# Side-chain variation in a minibinder against an actinomycete CAP domain

The target is a CAP domain-containing protein from Actinomycetes.

Target sequence: MHATPSANSPATLDAVAGARAQILTLVNQQRATAGCKALTASSSLDKLAQNFSDDMAARGFFDHTDPDGHTPWDRAKALGITNLGGENIARGQSDAEAVMTAWMNSPGHRANILDCDYTTLGVGIHFGPGGPWWTQDFGF

Starting minibinder: MEEFLRAVQALADSGLSDEEAVRRFNETMTAAFERIQDAFRREIRRELIEAGEITEETENSPDSFSEDRYAVLKQFARMRHKLVQRLKRLLAAR

Modelled complex:
Amino acid sequence: MHATPSANSPATLDAVAGARAQILTLVNQQRATAGCKALTASSSLDKLAQNFSDDMAARGFFDHTDPDGHTPWDRAKALGITNLGGENIARGQSDAEAVMTAWMNSPGHRANILDCDYTTLGVGIHFGPGGPWWTQDFGF
Amino acid sequence: MEEFLRAVQALADSGLSDEEAVRRFNETMTAAFERIQDAFRREIRRELIEAGEITEETENSPDSFSEDRYAVLKQFARMRHKLVQRLKRLLAAR
Repeated sequence: MHATPSANSPATLDAVAGARAQILTLVNQQRATAGCKALTASSSLDKLAQNFSDDMAARGFFDHTDPDGHTPWDRAKALGITNLGGENIARGQSDAEAVMTAWMNSPGHRANILDCDYTTLGVGIHFGPGGPWWTQDFGF
Repeated sequence: MEEFLRAVQALADSGLSDEEAVRRFNETMTAAFERIQDAFRREIRRELIEAGEITEETENSPDSFSEDRYAVLKQFARMRHKLVQRLKRLLAAR
């Protein structure tokens, strides 16, 4: 009767979708101040980012390169994605505002968010102990 | 960079359809991307072995150069994007 929510439970999927939408909104607020066009959500980049957040949680690592040596571009190629431009990751921030604050205070992460050449965004979030694990993937 | 610009010009002059020219250029850039990643894996591994931080038997040691590799690959991805844009402009002008 008292099941722990799984990654695919309706409540977890709603929380991920909500956080994904909130990240896109916050990213586009920052981009507007820099004079960049708004990013549009990409379902393929969402899948790329979500798979990675899930993997970091499942295997207990935190790096752009997974334990098998795959980079963001290797993972993108496996999904047929040819326009990946950059990736931000974070771990432990409890909500979208906290993670956006942390990324904007980090020069490398901020540079991805404010890169006017990007046009698309994917977001993945894995909630759970040790996390959440956040991933943004930016496309040209 | 000049090597890739020559490849862009050759594809623009090739007589291929726009779609086929772009596809072939993306294949060329994907192959170059893989070579760069492989070279980084070998170079970083060699340096760690020479420094005594890992051995040839400890392949999956934490990658202390992960951020530098990421930065180089990101710059390459941007270059690829710009070159594809250039190819598309040349194809549109013919």

Every structure and every effect on binding described here is predicted by computation rather than measured.

## The binder's loop and its flanking helices

The first mutant, N60D, leaves predicted binding essentially unchanged. Binder position 60 lies in the loop between helices 2 and 3, where neither asparagine nor aspartate holds a lasting contact with the target. A hydrogen bond from binder Ser66 to target Asp63 disappears without evident cost. The starting design remains the baseline, the best design so far and the parent of the next mutant.

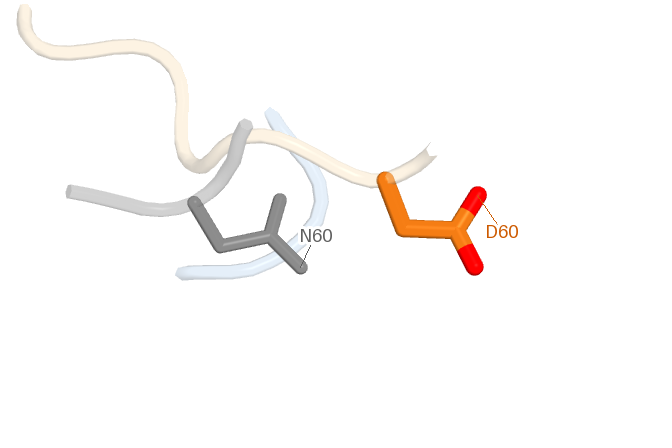
N60D, with the old binder laid onto the new pose, the old side chain gray and the new one orange; target residues, blue in other close-ups, are too distant to appear. In every panel, a dashed line is a polar contact in that particular model; some don't hold up in repeat predictions, and the text doesn't count them.

R78W, in helix 3, also has little effect on computed binding. The arginine forms salt bridges with target Asp115 and Asp117, whereas the tryptophan hydrogen-bonds to Asp117 and rests against target Phe140. Aromatic packing may compensate for the lost charge pairing, and the baseline keeps Arg78.

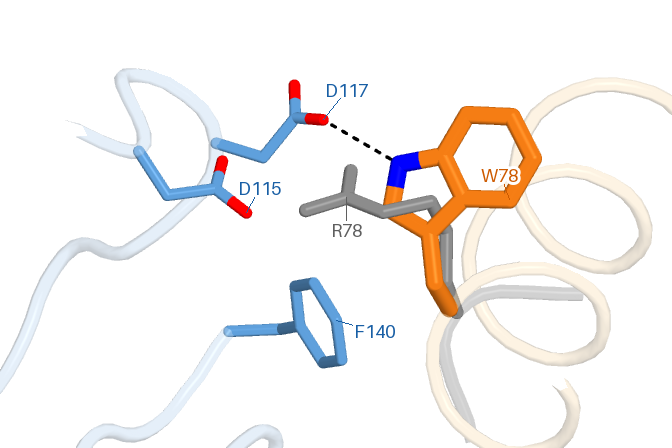
R78W beside target Asp115, Asp117 and Phe140.

With K74R, predicted binding holds level. Binder Lys74, in helix 3, lies against target Trp73 and hydrogen-bonds to target Asn112. Arginine preserves these interactions, adds packing on Asn112 and reaches target Asp115 for a salt bridge. The contacts do not explain why these additions bring no benefit, and the lysine stays.

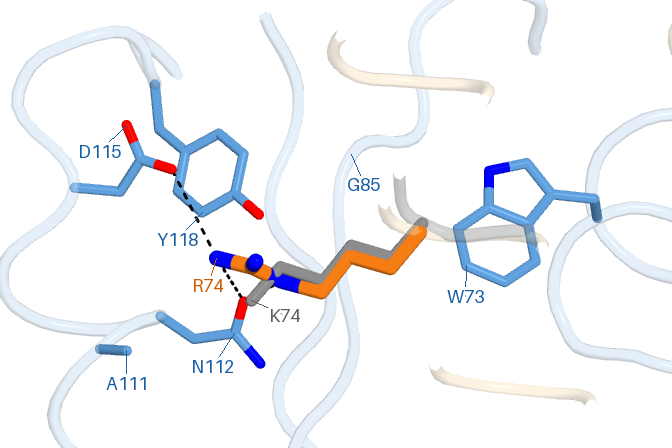
K74R among target Trp73, Asn112, Asp115 and Tyr118.

The combination of R41Y, L73T, A77W and R80N is predicted to be neutral and is not carried forward. In the binder, Tyr41 gives up the arginine's salt bridge to target Asp74, Asn80 loses an already marginal contact, and Thr73 and Trp77 meet target Trp73 as their predecessors do. Binder Phe33 leaves that tryptophan, and binder Gln37 loses its hydrogen bond to Asp74. The larger side chain at 77 might offset these losses, but the effects cannot be separated.

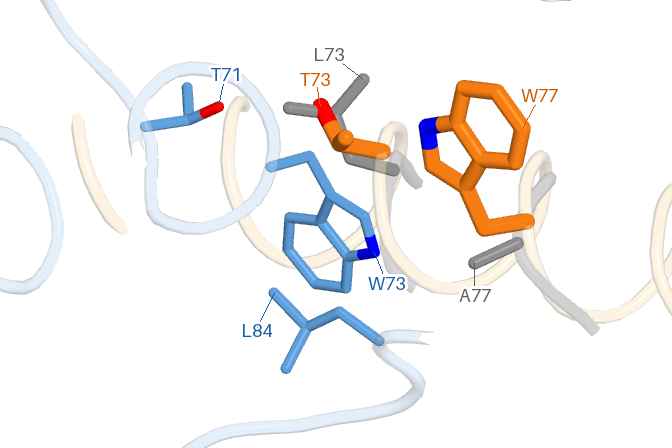
A77W and L73T with target Thr71, Trp73 and Leu84.

F33I, in helix 2, makes no appreciable difference to computed binding. The phenylalanine ring sits against target Trp73, which the smaller isoleucine only grazes, while binder Arg80 gains a hydrogen bond to the backbone of target Thr82. The ring contact appears either minor or readily compensated, and the baseline stands.

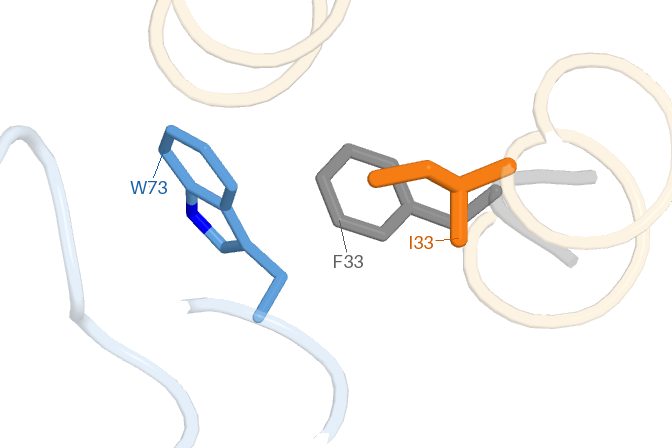
F33I next to target Trp73.

Together, E67D, L73A, R78Y and H81N are predicted to impair binding, and the mutant is set aside. All lie in binder helix 3. Asp67 brings negative charge close to target Asp63, and Ala73 keeps contact with target Trp73 but not Thr71. Tyr78 exchanges salt bridges for hydrogen bonds to target Asp115 and Tyr118 and, like binder Asn81, touches target Phe140. Although binder Lys74 gains a hydrogen bond to Tyr118, binder Phe33, Gln37 and Lys82 lose their links to target Trp73, Asp74 and Asp117, respectively. Repulsion and looser packing are both plausible causes.

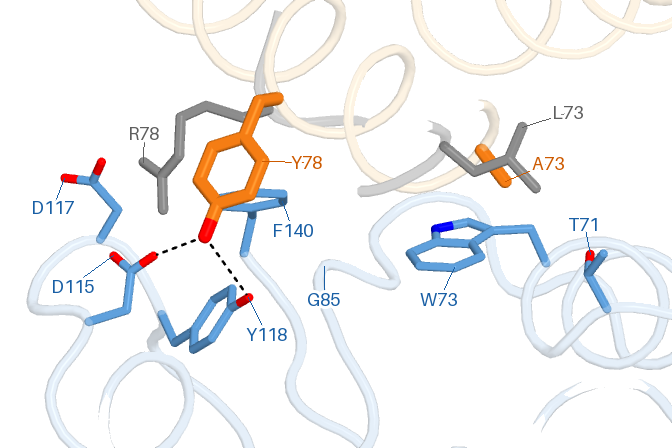
R78Y and L73A with target Thr71, Trp73, Asp115, Asp117, Tyr118 and Phe140.

F33V leaves computed binding where it is, so the baseline is unchanged. Valine has no persistent contact with the target, not even with Trp73. Taken with the isoleucine mutant, this suggests that the ring of binder Phe33 contributes little.

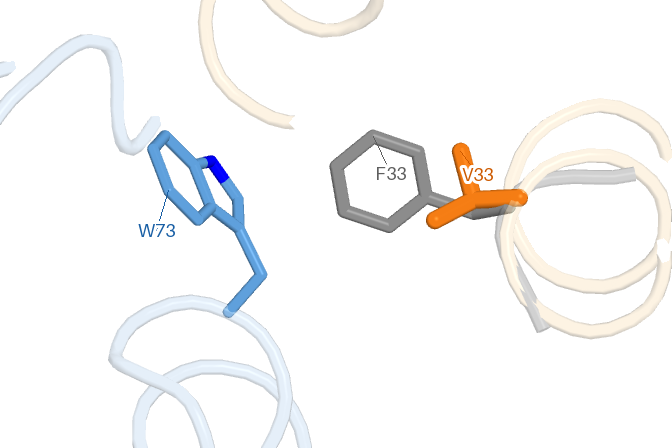
F33V and target Trp73.

## The target surface from Asp63 to Lys77

D63L is predicted to improve binding greatly and becomes the baseline. The binder's loop aspartate makes no stable target contact, and the leucine only brushes target Thr65, so direct packing hardly accounts for the gain. Nearby, binder Ser64 takes over from Ser66 in hydrogen-bonding to the target's own Asp63. Binder Glu34 settles against target Lys77, and binder Gln37 gains packing on target Thr71 as binder Leu73 loses it. A reasonable inference is that removing a negative charge lets the loop sit more comfortably beside an acidic stretch of the target.

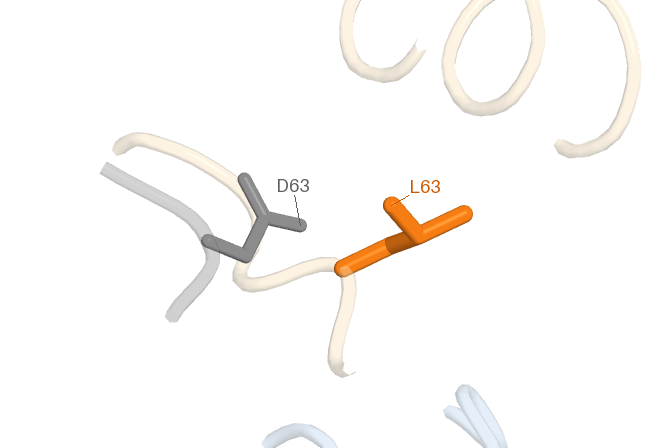
D63L, with the old binder laid onto the new pose and no target residue near enough to draw.

With F33D, F65Y, K74T and R80F, computed binding goes down sharply, and none is retained. The mutant cannot be placed reliably on the target, so only the old contacts are informative. In the baseline, binder Phe33 and Lys74 lie against target Trp73, Lys74 bonds to target Asn112, binder Phe65 rests on target Thr71, and binder Arg80 bonds to the target backbone at Thr82. Disturbing these while introducing an aspartate near target Asp74 could explain the decline.

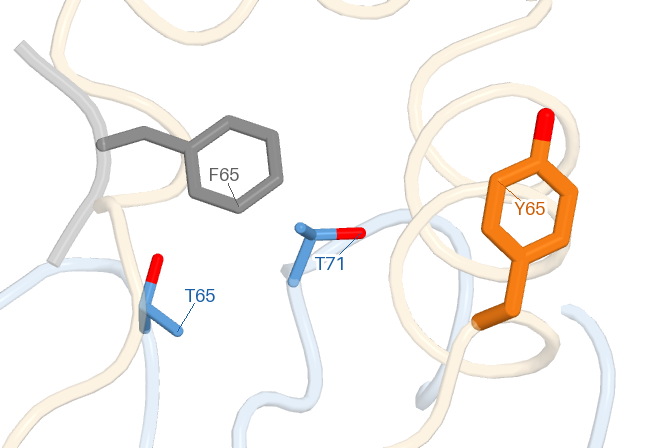
F65Y near target Thr65 and Thr71, with the mutant laid onto the earlier design's pose.

With F33R, computed binding goes up, and the mutation joins the baseline. Like the phenylalanine, the arginine lies against target Trp73, but it also forms a salt bridge with target Asp74. Binder Asn26 now meets target Thr82, while binder Glu34 loses its packing on target Lys77 and sits near Asp74. Since phenylalanine, isoleucine and valine behave alike at position 33 in the starting design, the positive charge is the likely advantage.

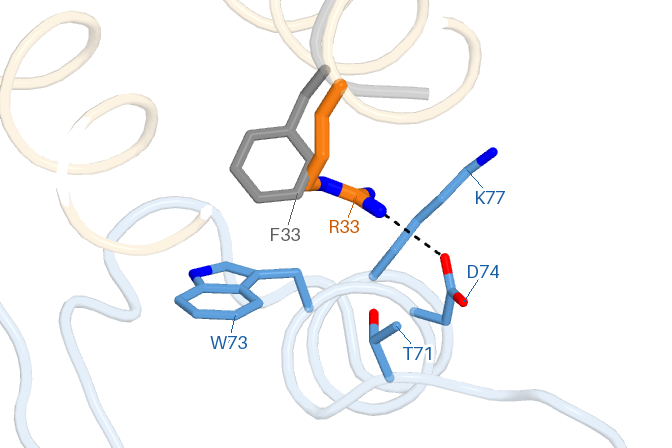
F33R with target Thr71, Trp73, Asp74 and Lys77.

The mutant carrying N26D, R41K, L63E and L73V is predicted to impair binding severely and is dropped. Binder Asp26 retains only a glancing contact with target Thr82, Lys41 lacks the hydrogen bond that the baseline's arginine now makes to the backbone of target Gly69, and Val73 still meets target Trp73. Binder Glu63 returns negative charge to the loop, just within reach of target Asp63, and binder Ser64 and Phe65 lose their contacts with target Asp63 and Thr71. This fits repulsion at position 63, although the other mutations may contribute.

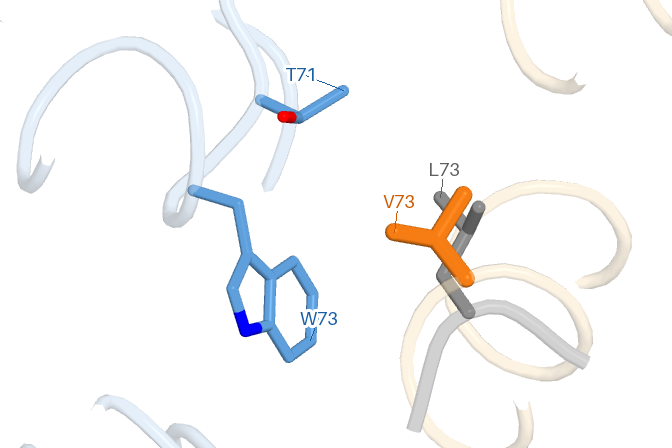
L73V beside target Thr71 and Trp73.

T30D alone is neutral for predicted binding and is not adopted. Both threonine and aspartate at this helix 2 position lie against target Lys77, with no salt bridge appearing despite the new opposite charge. Binder Arg80 and Lys82 lose their polar links to target Thr82 and Asp117 without a net penalty.

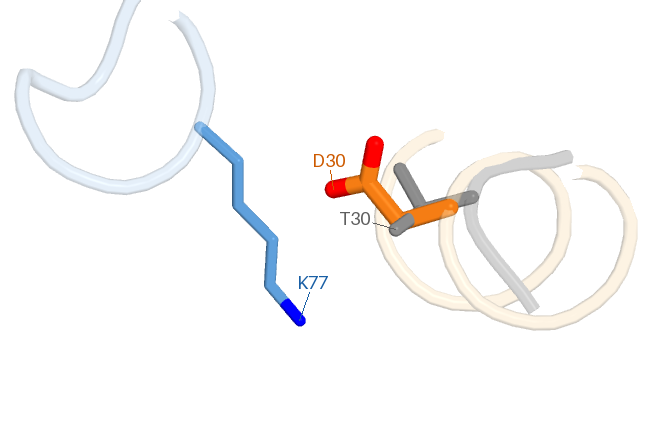
T30D next to target Lys77.

Combining T30D with R41N, L63K and Y70L is predicted to improve binding, and all four enter the baseline. Binder Asp30 stays against target Lys77, Asn41 gives up the backbone bond to target Gly69, and Lys63 skims target Thr65 as leucine does. In helix 3, Leu70 keeps the tyrosine's packing on target His64 but sheds its contact with Trp73 and its hydrogen bonds to Thr65. Binder Pro62 comes to rest on Gly69, and binder Arg80 releases target Thr82. Because T30D is neutral alone, the gain probably involves the others, perhaps through a lysine near the acidic surface or a better fit at His64.

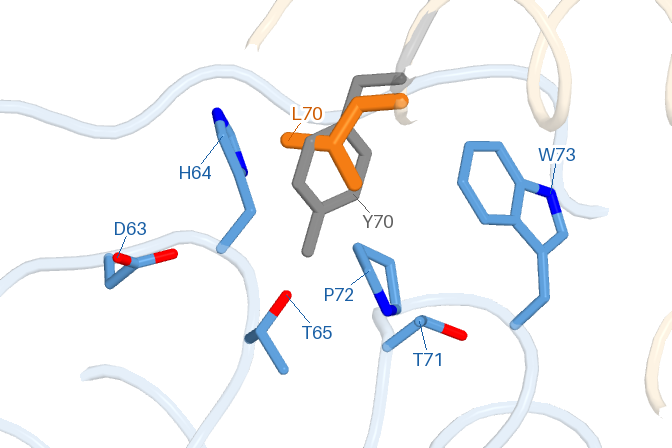
Y70L among target Asp63, His64, Thr65, Thr71, Pro72 and Trp73.

With D30A, E34R, F65L and H81E, predicted binding falls steeply, so the baseline holds. No dependable model of this complex emerges. In the baseline, binder Asp30 and Glu34 engage target Lys77, while binder Phe65 and His81 lie on target Thr71 and Phe140. Reversing the charge at 34 would turn a salt bridge into repulsion, and a glutamate at 81 would be a poor partner for an aromatic ring, but neither explanation is tested alone.

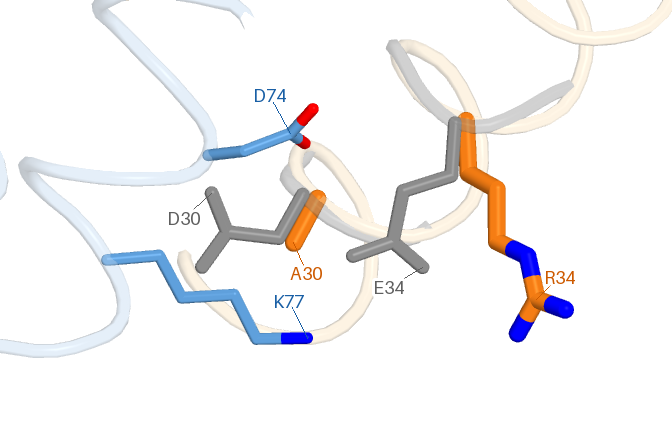
E34R and D30A near target Asp74 and Lys77, with the mutant laid onto the earlier design's pose.

## Around target His64, Thr71 and Trp73

D30P, Q37R, L70V and A77S together lower computed binding by a wide margin and are discarded. The mutant's position on the target is uncertain, leaving its contacts unknown. The mutations replace binder Asp30 at target Lys77, Gln37 at target Thr71 and Asp74, Leu70 at target His64, and Ala77 at target Trp73. Proline may distort helix 2, arginine may not reproduce the glutamine's hydrogen bonds, and the shorter valine and polar serine may pack less well.

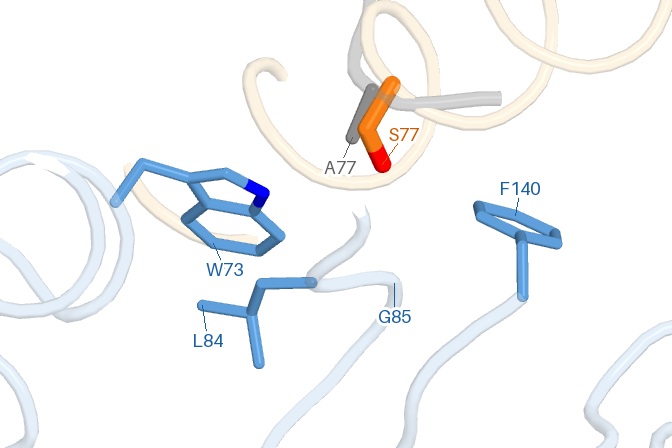
A77S with target Trp73, Leu84, Gly85 and Phe140.

K74R, made on the present baseline, again leaves predicted binding about the same. This time the arginine keeps the packing on target Trp73 but loses the hydrogen bond to target Asn112. Either long, basic side chain seems to serve, and the binder keeps Lys74.

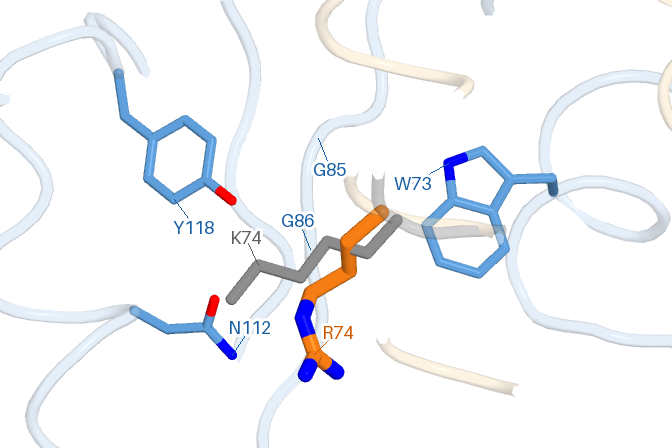
K74R with target Trp73, Gly85, Gly86, Asn112 and Tyr118.

L70N is predicted to impair binding, so leucine is retained. Where leucine packs against target His64, asparagine makes only faint contact with His64 and Trp73. Binder Arg69 gains a hydrogen bond to target Thr65, but binder Ser64 and Phe65 detach from target Asp63 and Thr71. The two side chains are similar in size, which suggests that nonpolar packing here helps seat the adjacent loop.

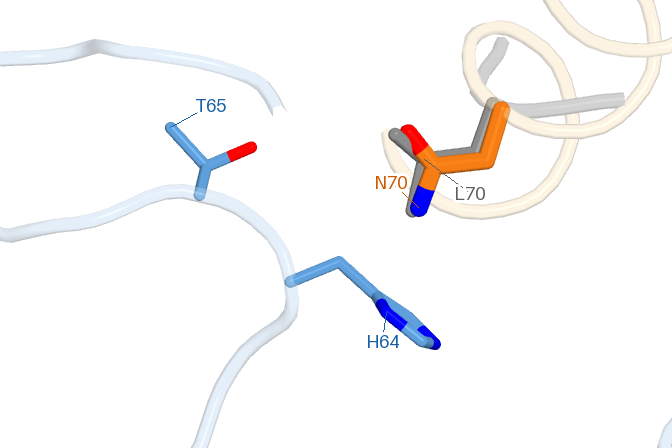
L70N beside target His64 and Thr65.

For Q37E, S64G, L70F and L90R, computed binding goes down and the baseline stays. Binder Glu37 still hydrogen-bonds to target Thr71 but places its charge near target Asp74, and Gly64 loses the serine's bond to target Asp63. Phe70 spreads across target His64, Pro72, Trp73 and Glu87, while position 90 remains outside the interface. Binder Arg69 and Arg78 gain contacts with target Thr65 and Asp117, yet binder Pro62 and Phe65 lose their packing. Repulsion and a loosened loop may outweigh any benefit from the broader ring.

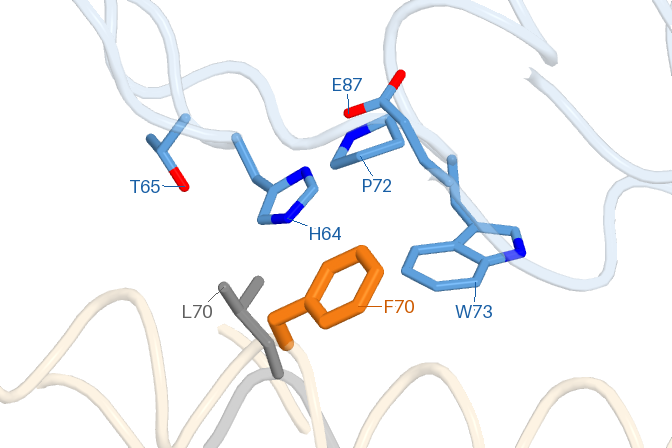
L70F among target His64, Thr65, Pro72, Trp73 and Glu87.

The set D30E, R33V, L73K and R80K is predicted to impair binding greatly and is not kept. Binder Val33 loses the arginine's hold on target Trp73 and Asp74, and Glu30 only grazes target Lys77 and Thr82. Binder Lys73 stays on Trp73 and pairs with Asp74, and Lys80 bonds to the target backbone at Thr82. However, the binder shifts, breaking the salt bridge from its Glu34 to target Lys77 and parting its Gln37 from target Thr71. The new polar contacts apparently cannot replace the arrangement that is lost.

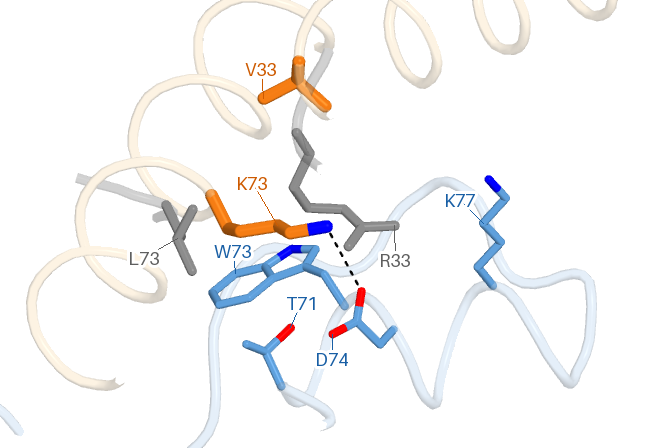
L73K and R33V with target Thr71, Trp73, Asp74 and Lys77.

## The interface as a whole

The best design overall differs from the start by T30D, F33R, R41N, D63K and Y70L, with position 63 passing through leucine. It is predicted to bind far better than the starting design, and its interface is modelled with confidence.

Final minibinder: MEEFLRAVQALADSGLSDEEAVRRFNETMDAARERIQDAFNREIRRELIEAGEITEETENSPKSFSEDRLAVLKQFARMRHKLVQRLKRLLAAR

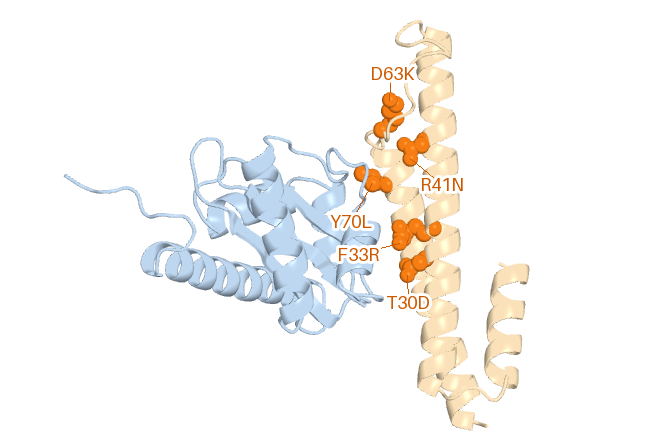
The final complex, with the target pale blue, the binder pale orange and the side chains that differ from the start shown as orange spheres.

The predictions favor a binder that surrounds target Trp73, here with Arg33, Leu73, Lys74 and Ala77. Arginine suits binder position 33, apparently because it can both lie against the ring and pair with target Asp74, while position 74 accepts lysine or arginine. Along binder helix 2, the neutral amide of Gln37 bonds to target Thr71 and Asp74, and acidic Glu34 pairs with target Lys77, although both positions are varied only alongside others. On helix 3, basic Arg78 and Lys82 face the target's Asp115 and Asp117 patch, and His81 rests on target Phe140. Tryptophan is also tolerated at 78.

At the binder's loop, the predictions favor a non-acidic residue such as leucine or lysine at 63, even though it scarcely meets the target. They also favor keeping binder Pro62, Ser64 and Phe65 engaged with the target between Asp63 and Thr71, supported by a nonpolar leucine at binder position 70 against target His64. They weigh most clearly against an acid at 63 and asparagine at 70. More tentatively, since the evidence comes from combined mutations, they disfavor acids at 33, 37 or 81, positive charge at 34 or 73, and proline within helix 2.